Design review of a minibinder against a clostridial DNA polymerase beta domain protein region

Target sequence: MSDIKLENYQDIINKVVEELKGLYGDKLRKIVLYGSYAKGTQNEESDIDIAVLVDEDEQVLKDYENKLDEIISEIGYRSFKLISIVDISYQRYMQYKEILPYYKNIENEGIVLYE

Starting 94-residue binder: DDEDDDNVDDNDPSEEGKRKRVRRAVRRLRNARRRLIRYYKAAGGSDQNEKMEAFLVRVARNRLRMFEVKFGPSKRAEELVAKVLEEARILLNQ

The binder's second helix lay along the target's helical Glu65, Asp69, Glu70, Ser73, Glu74 and Tyr77. Its third helix ran from the target's Phe80–Leu82 loop past Ser84 to Tyr102. All structures and binding changes here are a computational model's predictions, not observations. Each trial mutated the best binder so far, called the working design.

The first trial, Met66→Trp, was predicted to reduce affinity greatly. Met66, in the binder's third helix, had rested against the target's Tyr102, whereas the tryptophan variant could not be docked reliably. The rigid double ring was probably too bulky for this spot.

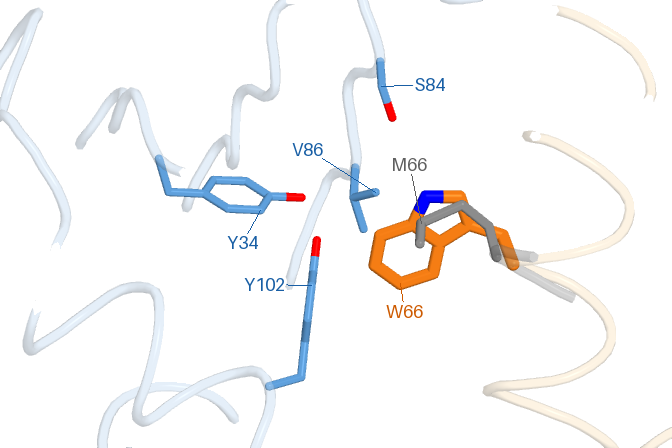
Met66→Trp beside the target's Tyr34, Ser84, Val86 and Tyr102, with the old side chain gray, the new one orange and target residues blue. Dashes in these pictures mark polar contacts in a single prediction; only those that persist from model to model count as bonds in the text.

The binder with Arg35→Ile and Arg58→Met was a far weaker predicted hit than the working design. In the second helix, Arg35 had lain against the target's Glu70 and Ser73, but isoleucine only grazed Glu70. In the third, Arg58 had hydrogen-bonded to the target backbone at Glu45 and Phe80, which methionine's side chain cannot do; it settled against Gly76 and Leu82. The binder shifted, making some new packing but losing salt bridges to the target's Lys62, Glu65 and Asp69. Neither mutation could be blamed alone.

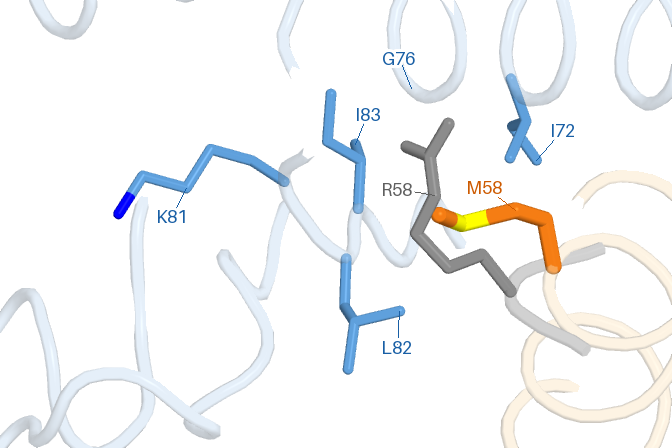
Arg58→Met near the target's Gly76, Lys81 and Leu82, with the old binder laid onto the new pose.

The Asp10→Glu and Tyr39→Gln variant looked like a much worse binder in the model. The loop residue Asp10 had formed a salt bridge with the target's Lys62, and Tyr39, in the second helix, had covered Ser73, Glu74 and Tyr77. No dependable pose remained. Losing the broad ring was a plausible cause, though the longer acid may have contributed.

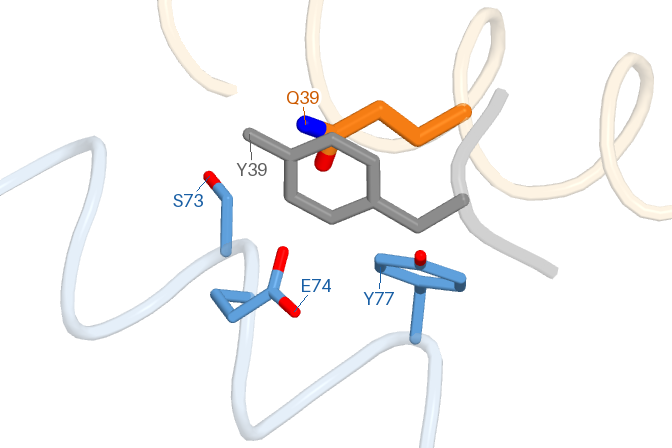
Tyr39→Gln with the target's Ser73, Glu74 and Tyr77.

For Met66→Ile, computed binding was stronger than that of the working design. The side chain exchanged its contact with the target's Tyr102 for one with Val86, on a strand. Together with the tryptophan result, this suggested room for a compact hydrophobic group. Ile66 was carried forward.

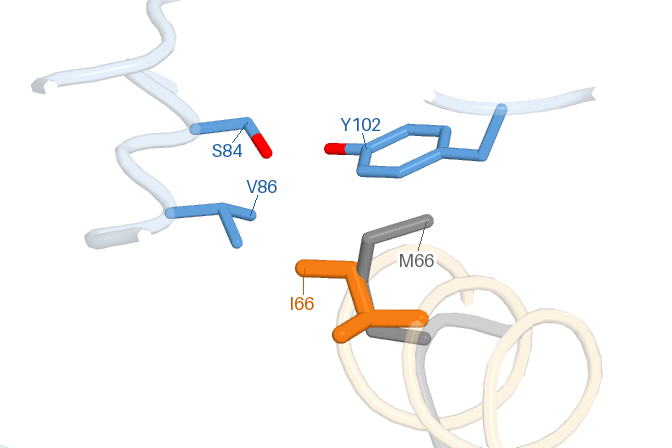
Met66→Ile with the target's Ser84, Val86 and Tyr102.

The binder bearing Lys51→Gly was expected to stick to the target far less well. Lys51, in the third helix, had leaned on the target's Phe80, and the variant had no trustworthy placement. Glycine removes the carbon chain that can cover a ring, and may also have loosened the helix.

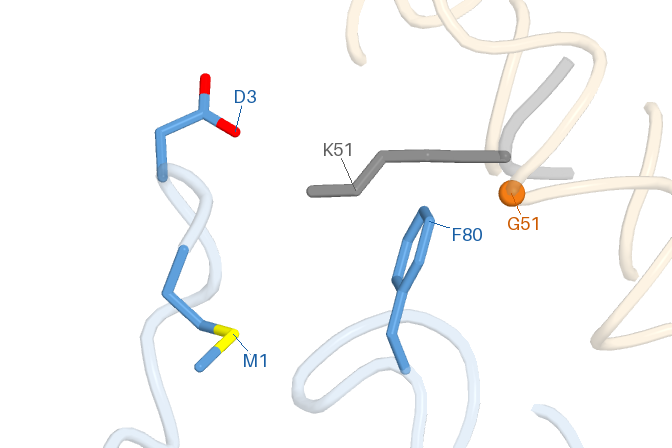
Lys51→Gly with the target's Met1, Asp3 and Phe80.

Val69→Arg was predicted to enhance affinity. Both side chains packed from the third helix against the target's Tyr102, but arginine offers longer reach and a cation that can favor an aromatic face. Elsewhere, binder Tyr39 gained a hydrogen bond to the target's Glu74, while binder Arg65 lost a salt bridge to Asp49, so the source of the gain was uncertain. Arg69 joined the working design.

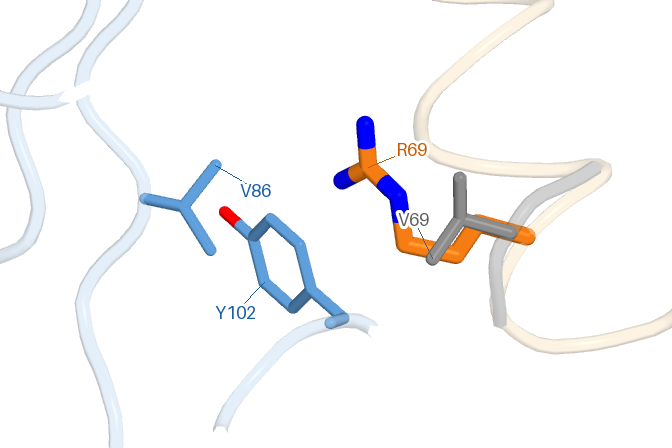
Val69→Arg with the target's Val86 and Tyr102.

Lys51→Glu gave a far weaker predicted hit. The lysine's packing on the target's Phe80 gave way to an unreliable pose. As with glycine, both a long carbon chain and a positive charge were lost, and either might matter on this acidic target.

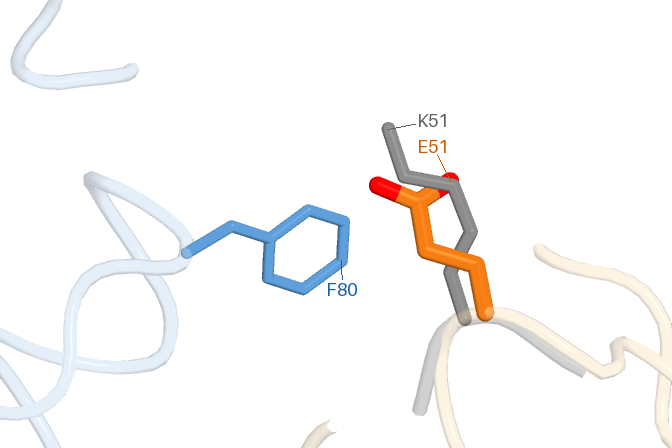
Lys51→Glu with the target's Phe80.

The Phe55→Met variant looked much worse in its modelled binding. From the third helix, Phe55 had nestled among the target's Gly76, Phe80, Lys81 and Leu82; with methionine, the model could not settle on a complex. Hydrophobicity alone apparently did not replace the flat, rigid ring.

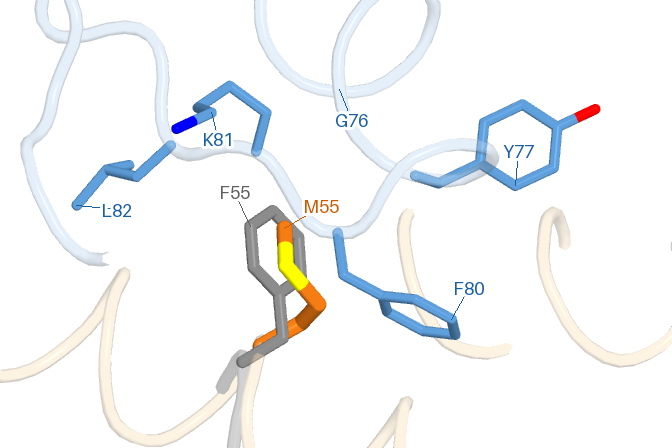
Phe55→Met near the target's Gly76, Phe80, Lys81 and Leu82, with the variant laid onto the earlier design's pose.

With Glu53→Arg, predicted binding was on par with the working design. Neither side chain at this third-helix position kept up contact with the target, which probably explained why reversing the charge mattered little. The hydrogen bond from binder Tyr39 to the target's Glu74 disappeared without evident cost. The mutation was not kept.

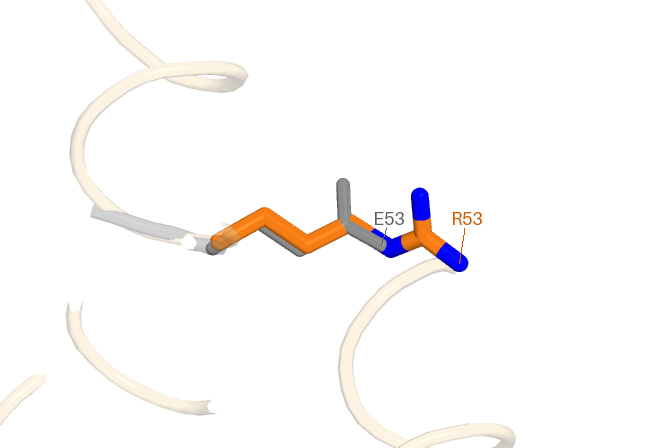
Glu53→Arg, with no target residue close enough to draw.

The binder bearing Arg58→Phe was expected to hold the target far more weakly. Arg58 had donated a hydrogen bond to the backbone of the target's Phe80 and lain against Leu82, while the variant's placement was uncertain. Like methionine earlier, phenylalanine offered packing but no side-chain donor, suggesting that this loop needed a polar partner.

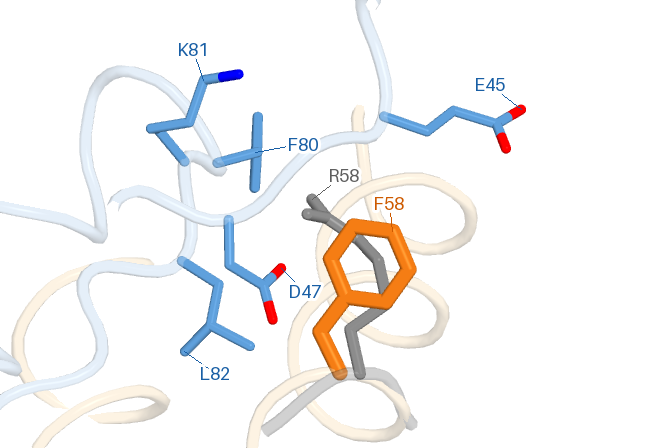
Arg58→Phe near the target's Glu45, Asp47, Phe80 and Leu82, with the variant laid onto the earlier design's pose.

Arg28→Asn was predicted to cut affinity sharply. From the second helix, Arg28 had packed against the target's Glu65 and formed salt bridges with both Glu65 and Asp69. Asparagine managed only a hydrogen bond to Glu65, presumably lacking the length and charge to engage both acids.

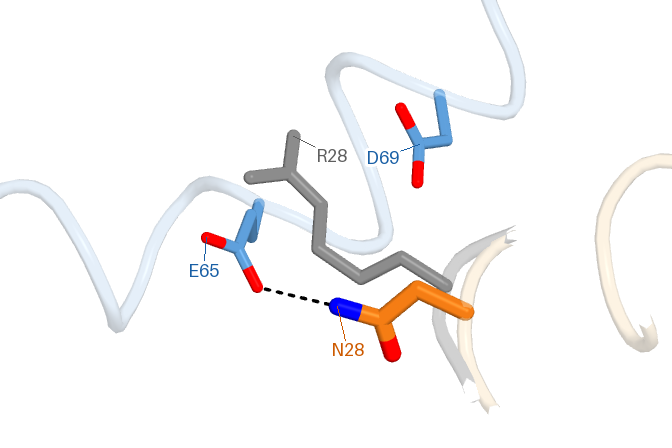
Arg28→Asn with the target's Glu65 and Asp69.

The binder with Glu3→Asp was a comparable hit to the working design in the prediction. This first-helix position had no lasting target contact before or after, and its charge was unchanged. Glu3 stayed.

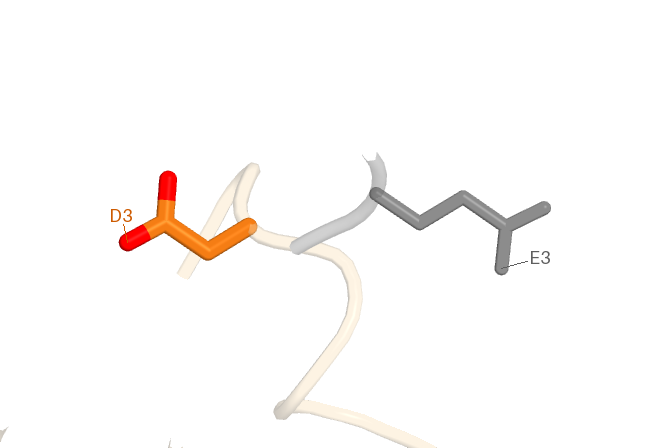
Glu3→Asp, with the old binder laid onto the new pose and no target residue close enough to draw.

The Gln48→Asn and Phe55→Asn variant looked like a far poorer binder by computation. Gln48, in a binder loop, had touched the target's Phe80, and Phe55 had contacted that ring and its neighbors. No credible complex emerged. Losing Phe55 could have sufficed, judging by the methionine trial, but the two effects were not separated.

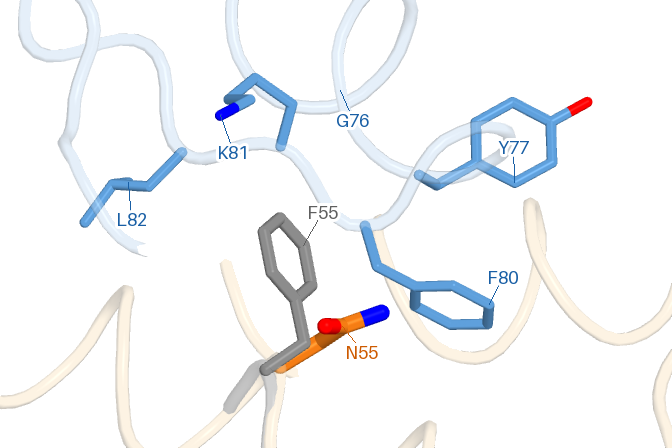
Phe55→Asn near the target's Gly76, Phe80, Lys81 and Leu82, with the variant laid onto the earlier design's pose.

For Arg24→His with Ala43→Ser, both in the second helix, modelled binding was stronger than the working design's. Arg24 had formed a salt bridge with the target's Glu65 but also pressed against the like-charged Lys62. Histidine hydrogen-bonded to Glu65 without that close approach. Ala43 had brushed the target's Tyr77 and Arg78, and serine brushed only Tyr77. Relief of repulsion was a reasonable explanation, although neither mutation was tested alone. Both were carried forward.

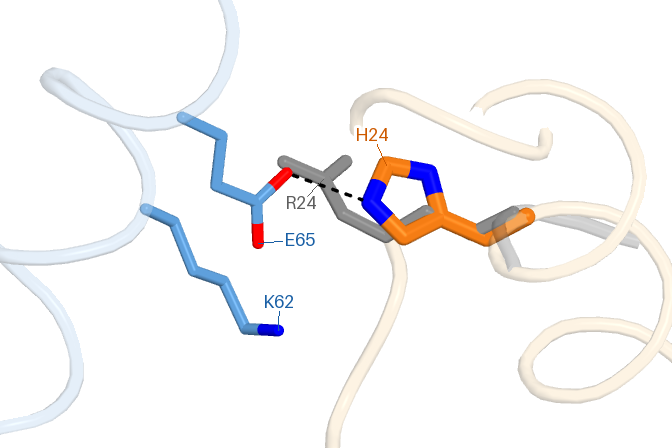
Arg24→His with the target's Lys62 and Glu65.

The binder bearing Val8→Leu and Met52→Gln was predicted to stick much less well. Val8, in a loop, had only skimmed the target's Lys62, while Met52, in the third helix, had packed against Phe80. The pair left no reliable pose. A polar amide beside that ring seemed the likelier cause, but leucine could not be excluded.

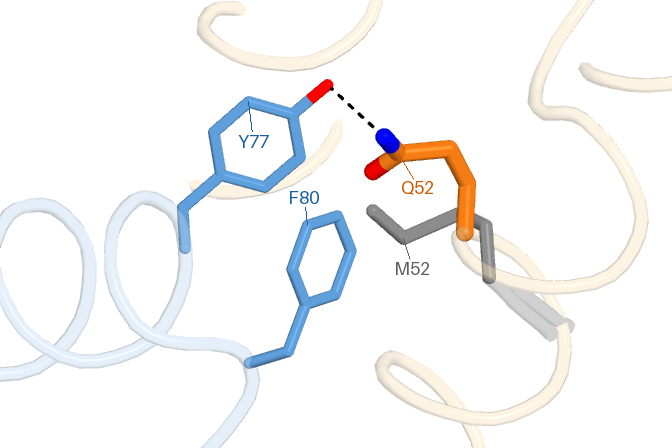
Met52→Gln with the target's Tyr77 and Phe80.

Arg69→Tyr was predicted to reduce affinity. Tyrosine still packed against the target's Tyr102, so the contacts did not explain the decline. Arginine's charge or flexibility may have given it the edge over both tyrosine and valine, and it was retained.

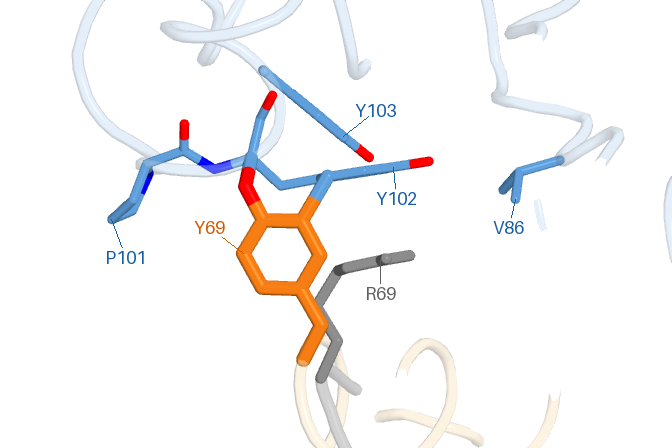
Arg69→Tyr with the target's Val86, Pro101, Tyr102 and Tyr103.

The best design overall combined Arg24→His, Ala43→Ser, Met66→Ile and Val69→Arg. It had a confidently modelled interface and far better predicted binding than the start.

Final sequence: DDEDDDNVDDNDPSEEGKRKRVRHAVRRLRNARRRLIRYYKASGGSDQNEKMEAFLVRVARNRLRIFERKFGPSKRAEELVAKVLEEARILLNQ

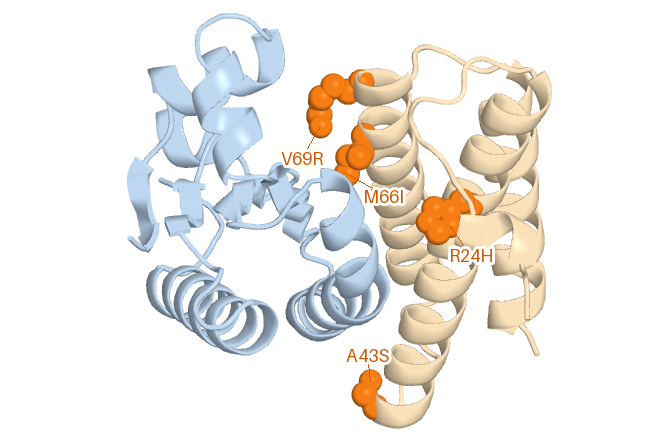
The final complex, with the target pale blue, the binder pale orange and side chains that differ from the start shown as orange spheres.

Around the target's Phe80–Leu82 loop, the predictions favored an aromatic ring at binder position 55, a long cationic side chain at 51 and an arginine at 58 able to bond to the backbone. Along the target's acidic helix, they favored Arg28 spanning Glu65 and Asp69. Binder Arg35, Tyr39, Gln48 and Met52 also seemed worth keeping, though each was changed only in a pair, and His24 with Ser43 was likewise supported only jointly. Near the target's Val86 and Tyr102, the preference was for a compact hydrophobe at binder position 66 and arginine at 69. The predictions argued against large rings at those two positions, against stripping charge from binder positions 28, 51 and 58, and against thinning the packing around the target's Phe80.